The target was a PqqD family chaperone of lasso peptide biosynthesis, from Streptomyces.

Target sequence: MSYSLAPHVAAAETDDGMVLLHETTGRYWMLNTTGAAVVRSLRQGKEVAEIVDELSARFSLDITRVTADVDALLKRLTEAGLVTR

Starting nanobody, numbered sequentially along the chain: QVQLQESGGGLVQPGGSLRLSCAASGFTLSGNTSYWVRQAPEKGLEWVSTIKPRSGRTYYKDSVKGRFTVSRDNAKNTLYLQMNSLKPEDAAQYYCATGPKDAWGKIYRGQGTQVTVSS

Co-folded model of the target and the binder:
Amino acid sequence: MSYSLAPHVAAAETDDGMVLLHETTGRYWMLNTTGAAVVRSLRQGKEVAEIVDELSARFSLDITRVTADVDALLKRLTEAGLVTR
Amino acid sequence: QVQLQESGGGLVQPGGSLRLSCAASGFTLSGNTSYWVRQAPEKGLEWVSTIKPRSGRTYYKDSVKGRFTVSRDNAKNTLYLQMNSLKPEDAAQYYCATGPKDAWGKIYRGQGTQVTVSS
């Protein structure tokens, strides 16, 4: 299963995460460090399973919980028009 | 109604200075993190600086450290960006991005103000 940033969405790394801009609507979103890591991995072309594996290993967390958190984040980003499947 | 209005842009020679302003209404700047971001065709969107709520701690993109200063006047509910020693690479449309976040992290920006640096 794969996702990508929607067309006309720009991203900028900040001191504490990432800002996403939908260029046609002018809407901004602020992502924390974890959300920034997910979006950064999507921009690199990584699949969701790979992202989940990397985050689970990085934070020493249960993969089932990380999967649920990543899925919830991607659902929210999709609903906001920032990400597409 | 949340509104942000950037101003203070213009044409300046390399080495010159400009002070950008972002007047906010409908919320208090001091309770929210505020960012200056800029956008140029060849660079896309770049973060420039951050000022944190209440404490006012500041952070800068490495390429502007020592040249740019972000500040906040709480009485005027206005955010500033003092830009010194301007370079051609600083030319961009500058935006403040701030405001009360909704449950999804959405925040606001104004229409921006253009900074042009000519040789």

The structures and binding effects described here may be plausible, but all were computed and none measured.

## Round 1: G105S

In the binder's CDR3, G105 shared a backbone hydrogen bond with target M30. With G105S, computed binding went up sharply, and the variant became the current lead. Serine kept that bond, and binder Y35 gained contact with target V19. Being less flexible than glycine, serine may have steadied the loop.

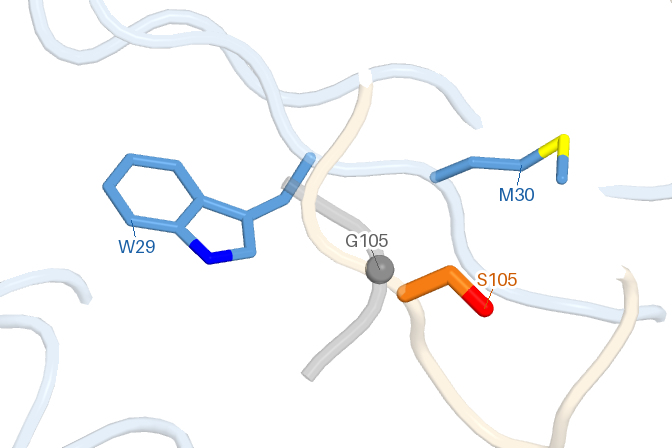
G105S beside target W29 and M30, with the old side chain gray, the new one orange and target residues blue. Each close-up shows one of several predicted models, with close polar atoms joined by dashes; the description keeps to bonds found in a majority of the models.

## Round 2: I107L

Binder I107, also in CDR3, paired its backbone with target Y28 and lay against Y28, W29 and M30. I107L scored below the current lead. Leucine preserved those contacts, but binder Y35 lost target T14, D16 and V19, suggesting that the different branching disturbed its surroundings.

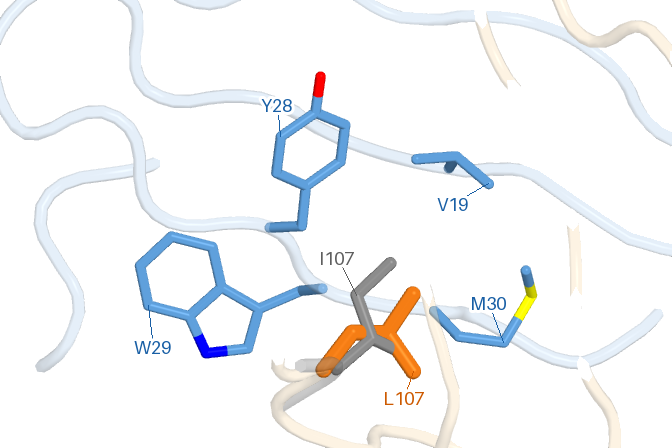
I107L with target V19, Y28, W29 and M30.

## Round 3: Y59H+K106I

Y59 in CDR2 touched target D15, while K106 in CDR3 rested on target W29, near the like charge of R27. Computed binding went down with Y59H+K106I. Both packing contacts survived and the charge conflict disappeared, so the contacts did not explain the decline.

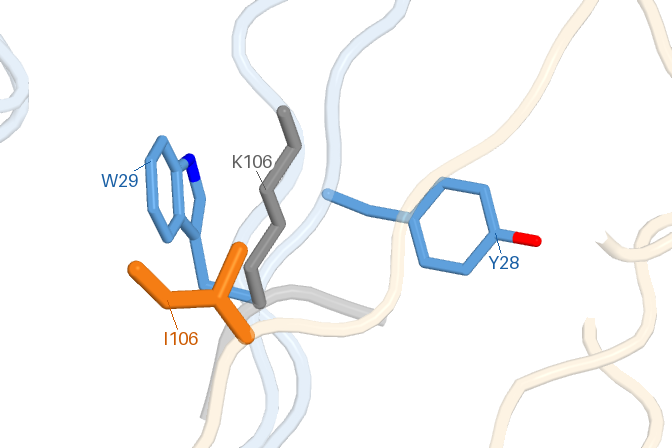
K106I near target Y28 and W29.

## Round 4: Y35W+G99A+K101P+I107V

Y35 in CDR1 contacted target T14, V19 and M30 and hydrogen-bonded to D16. In CDR3, G99 and K101 grazed target M30, and I107 lay along the target's Y28–M30 strand. The combination scored far below the current lead. It could not be placed reliably on the target, and no single substitution could be blamed.

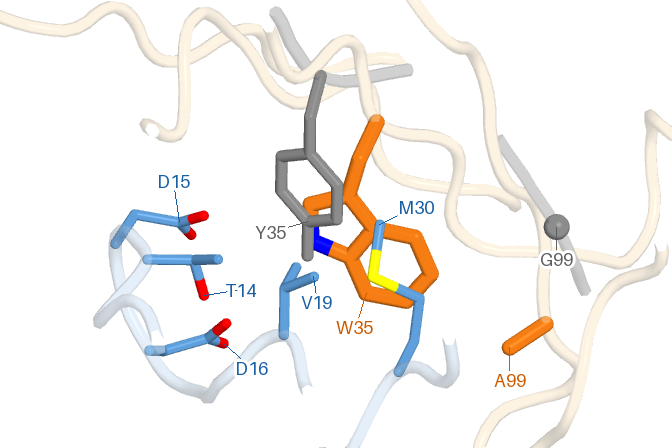
Y35W and G99A with target T14, D15, D16, V19 and M30.

## Round 5: T33N+I107P

The binder's T33, in CDR1, just reached target D16, and I107 held the backbone bond to target Y28. Replacing both sent computed binding far down. Binder N33 hydrogen-bonded to target D16, but P107 retained only target W29. Proline has no backbone NH to donate, so broken strand pairing was a likely cause, although it was not tested alone.

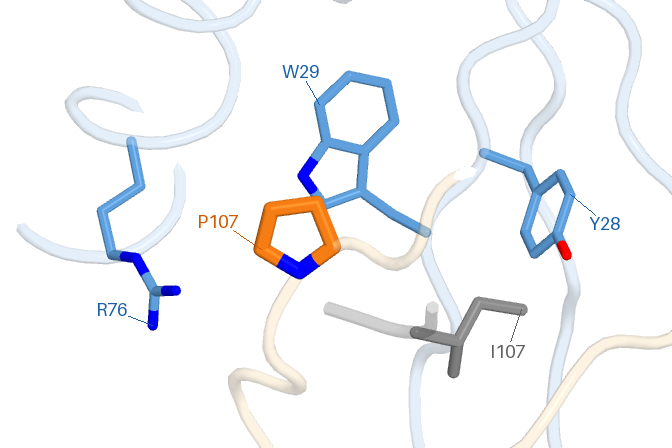
I107P near target Y28, W29 and R76, with the old binder overlaid on the new pose.

## Round 6: G99A+S105N

Binder G99 skimmed target M30, whose backbone bonded to binder S105. G99A+S105N scored far below the current lead, and no dependable binding pose emerged. G99A had also appeared in round 4, which cast suspicion on it without isolating its effect.

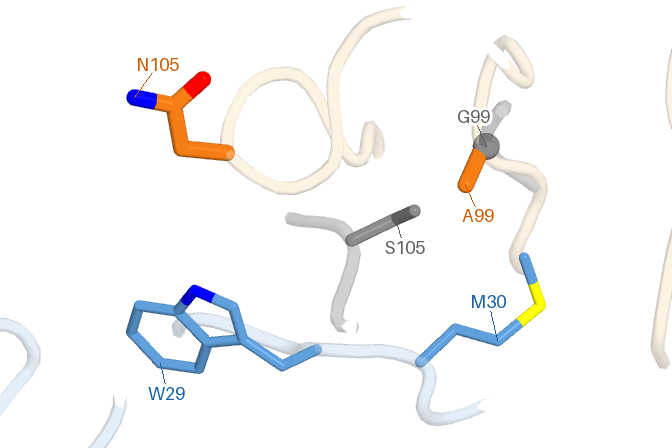
S105N and G99A near target W29 and M30, with the variant overlaid on the earlier pose.

## Round 7: Y35F

Y35F removed the hydroxyl from the binder tyrosine that bonded to target D16 and touched T14, V19 and M30. Computed binding went down steeply. The ring still met target V19 and M30 but lost T14 and D16, so the hydroxyl probably helped tie this lead to the target's polar loop.

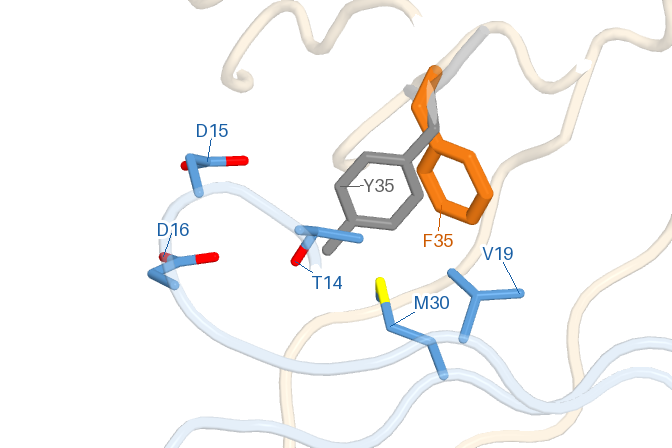
Y35F among target T14, D15, D16, V19 and M30.

## Round 8: G99W

Binder G99 made only glancing contact with target M30. With tryptophan there, the design scored far below the current lead. W99 pressed against that methionine, but binder Y35 lost target V19, and binder I107 stopped packing against target Y28. The added bulk apparently displaced more useful contacts.

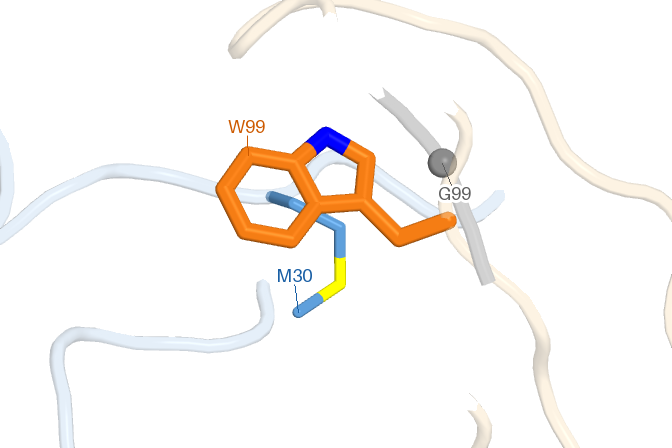
G99W beside target M30.

## Round 9: K101F+I107W

Binder K101 brushed target M30, and I107 sat on the target's Y28–M30 strand. Putting aromatic residues at both drove computed binding far down. F101 found no stable partner, and W107 lost both target M30 and the backbone bond to Y28. Tryptophan may have been too large to keep the strands aligned.

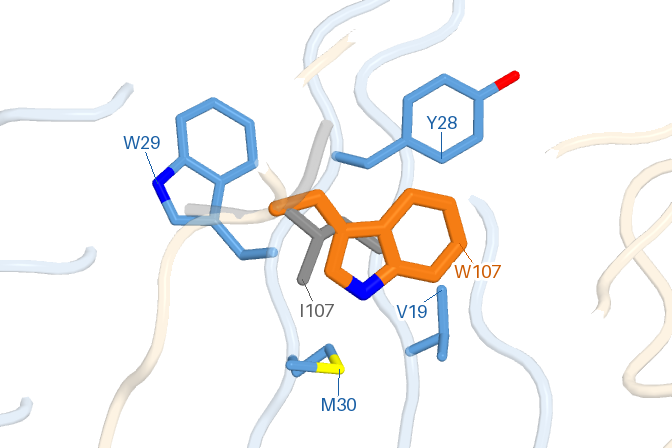
I107W with target V19, Y28, W29 and M30.

## Round 10: A103Q+S105T

In CDR3, A103 lightly touched target L31 and N32, while S105 bonded to the backbone of target M30. A103Q+S105T scored far above the current lead and replaced it.

The new residues made little contact themselves: Q103 grazed target W29 and M30, and T105 grazed target R27. However, binder D102 now held the backbone bond to target M30, binder L4 met target Y28, and binder Y35 hydrogen-bonded to target T14. The gain probably came from a reseated loop, and neither substitution could be credited alone.

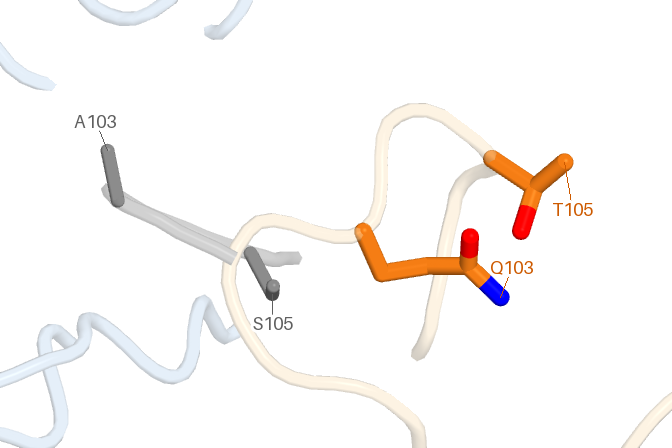
A103Q+S105T, with the old binder overlaid on the new pose.

## Round 11: D102S+W104L+K106E+I107L

All four sites were in CDR3. D102 bonded to target M30 and N32, and W104 lay against target W29 and R76, with a backbone hydrogen bond to R27. K106 touched target R27, and I107 paired with target Y28. Computed binding went up, and all four substitutions were carried forward.

L104 nestled among target W29, L31, L73, R76 and L77, a largely hydrophobic patch between strand and helix. E106 formed a salt bridge with target R27, S102 paired with the backbone of target N32, and L107 covered target Y28 through M30. Better packing and complementary charge plausibly outweighed the loss of binder Y35's hydrogen bonds. I107L had been unfavorable alone, so it was either offset here or better suited to the altered loop.

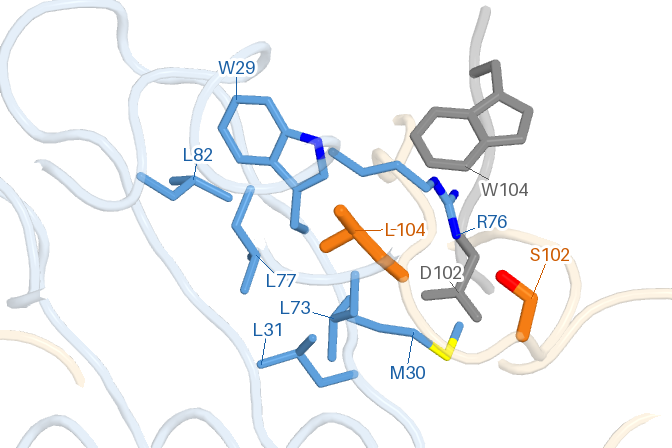
W104L and D102S with target W29, M30, L31, L73, R76, L77 and L82, the old binder overlaid on the new pose.

## Round 12: G99W

In the remodelled loop, binder G99 still only grazed target M30. G99W scored far below the current lead. Tryptophan reached target M30, L31 and N32, but binder V37 and Q39 lost target Y28, and binder Y35 lost target V19. As in round 8, local gains seemed to come at the expense of the wider fit.

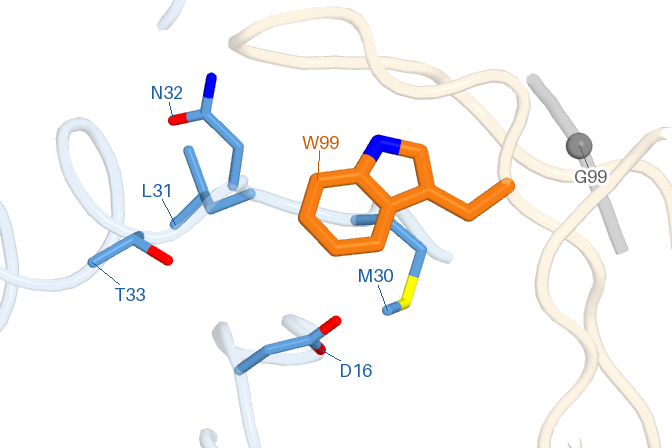
G99W with target D16, M30, L31, N32 and T33.

## Round 13: Y59H

Binder Y59 leaned on target D15. Y59H left computed binding essentially unchanged, and the current lead was kept. Histidine supplied the same contact, suggesting that either ring served and that K106I was the likelier cost in round 3.

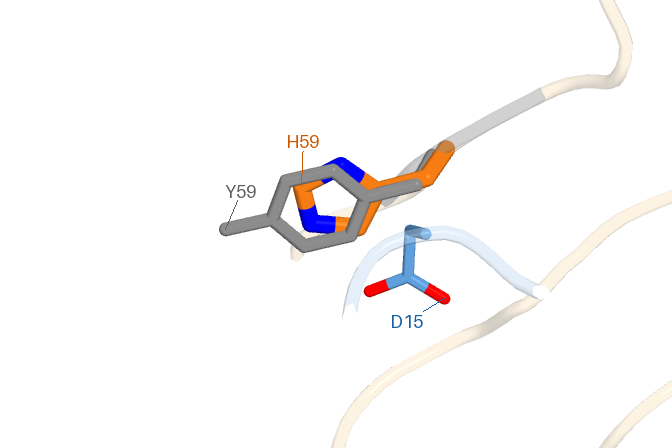
Y59H beside target D15.

## Round 14: T50L+Q103Y+T105M+L107H

T50 in CDR2 hydrogen-bonded to target D15. Binder Q103, T105 and L107 made backbone bonds to target N32, M30 and Y28, respectively, and Q103 also engaged target T34 and L73. Computed binding went far down when all four were replaced. No trustworthy pose was obtained, though changing three residues along the paired strand may have disrupted it.

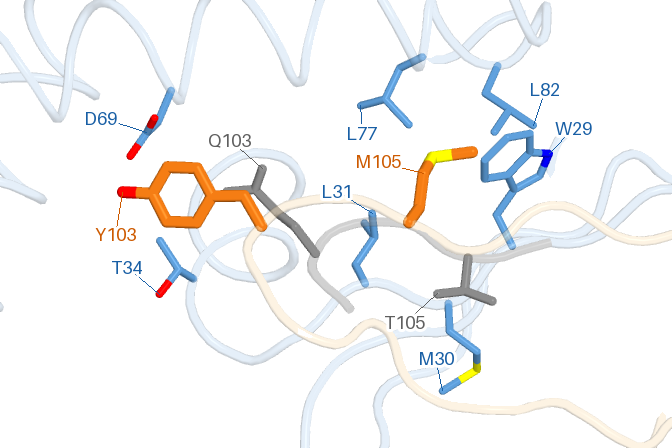
Q103Y and T105M with target W29, M30, L31, T34, D69, L77 and L82.

## Round 15: E106D

Binder E106 formed a salt bridge with target R27 and rested on W29. The shorter aspartate scored far below the current lead. Both contacts persisted, but binder Y35 lost target T14 and V19, and binder Q39 lost its bond to target Y28. Keeping the salt bridge with less reach may have pulled the binder out of position.

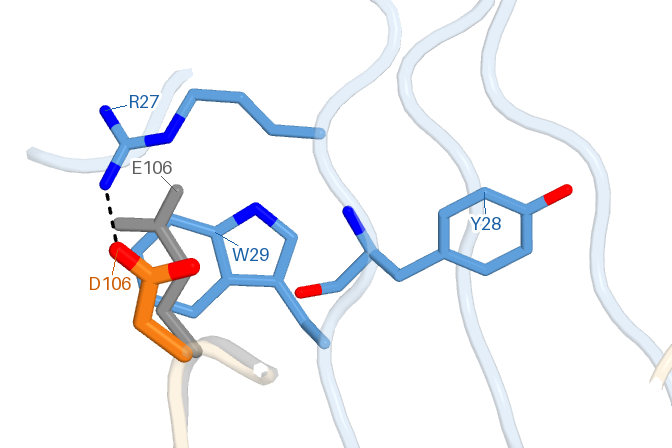
E106D with target R27, Y28 and W29.

## Round 16: G99D+L104E+T105E+E106D

Binder G99 and T105 lay by target M30, L104 filled the hydrophobic patch, and E106 paired with target R27. This acidic set took computed binding far down. The pose shifted, and E104 and E105 had no lasting contacts, although D106 kept the salt bridge. The cost of burying a charge where leucine had sat probably contributed.

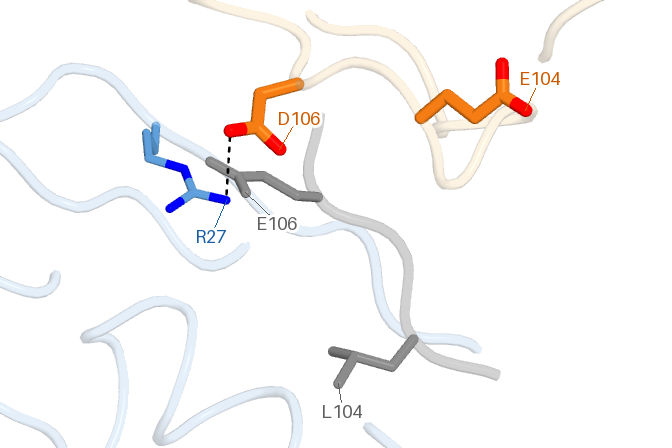
L104E and E106D near target R27, with the old binder overlaid on the new pose.

## Round 17: T50D+K52I+Y59A+E106Y

In CDR2, T50 and Y59 contacted target D15, and K52 formed salt bridges with target D15 and D16. Binder E106 was paired with target R27. The variant scored below the current lead. Those salt bridges vanished, and D50 placed a negative charge beside target D15. Y106 still packed against target R27 and W29, so poorer charge matching was the likely explanation.

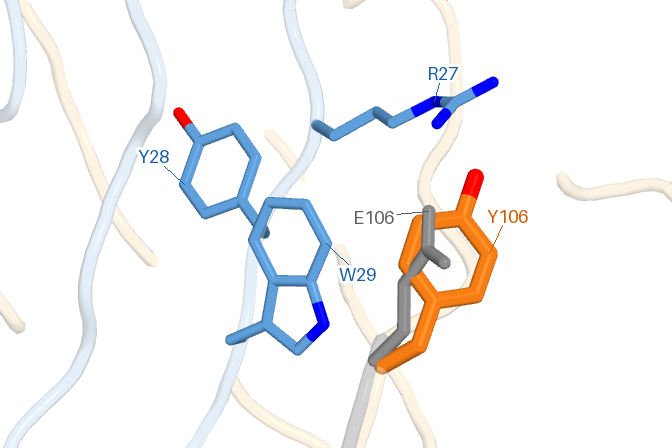
E106Y with target R27, Y28 and W29.

## Round 18: K101E

Binder K101 formed a salt bridge with target D16 and touched M30 and N32. K101E scored about level with the current lead and was not adopted. Glutamate kept target M30 but faced the like charge of D16. The contacts did not explain this tolerance, though the salt bridge may have contributed little.

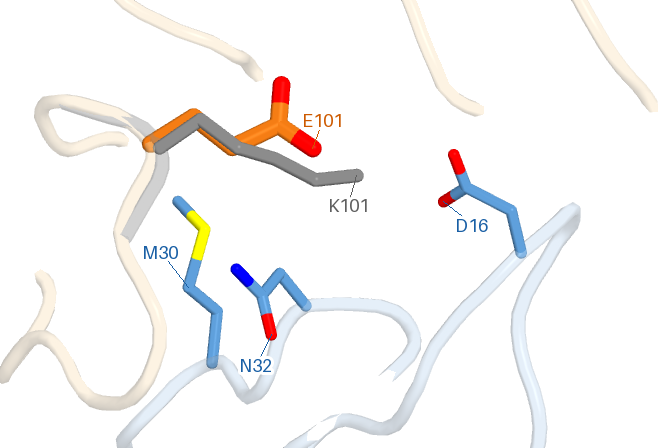
K101E with target D16, M30 and N32.

## What the predictions favored

The best design was the lead from round 11, which carried D102S+A103Q+W104L+G105T+K106E+I107L and scored far above the starting nanobody.

Its sequence: QVQLQESGGGLVQPGGSLRLSCAASGFTLSGNTSYWVRQAPEKGLEWVSTIKPRSGRTYYKDSVKGRFTVSRDNAKNTLYLQMNSLKPEDAAQYYCATGPKSQLTELYRGQGTQVTVSS

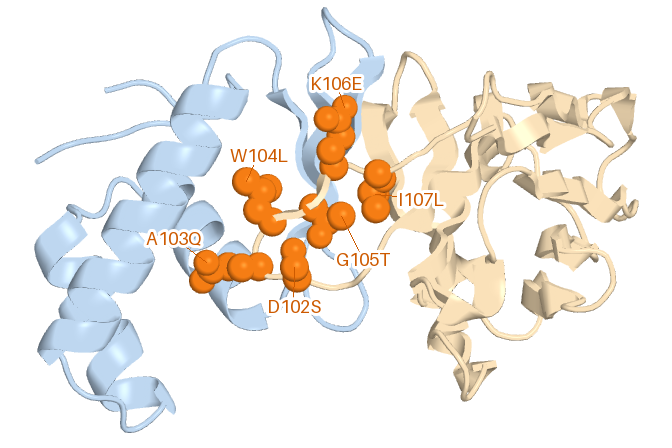
The final complex, with the target pale blue, the binder pale orange and side chains that differ from the start as orange spheres.

The predictions favored a CDR3 that paired its backbone with target Y28, M30 and N32. The best version had small, polar S102 and T105, a hydrogen-bonding Q103, leucine at 104 for the hydrophobic patch, glutamate at 106 for target R27, and a medium aliphatic residue at 107. Most of these arrived in groups, so the evidence mainly supported the combination.

Elsewhere, the favored binder kept tyrosine at 35 against target T14, V19 and M30, and offered polar T50 and positive K52 to the target's acidic D15–D16 loop. Framework residues V37, Q39, L45 and R109 surrounded target Y28. Binder positions 59 and 101 tolerated histidine and glutamate, respectively.

The predictions disfavored tryptophan at binder position 99, where every design lacking glycine fared poorly, as well as phenylalanine at 35 and aspartate at 106. They also went against combinations that put proline or an aromatic ring at 107, or acidic residues at 50, 104 or 105.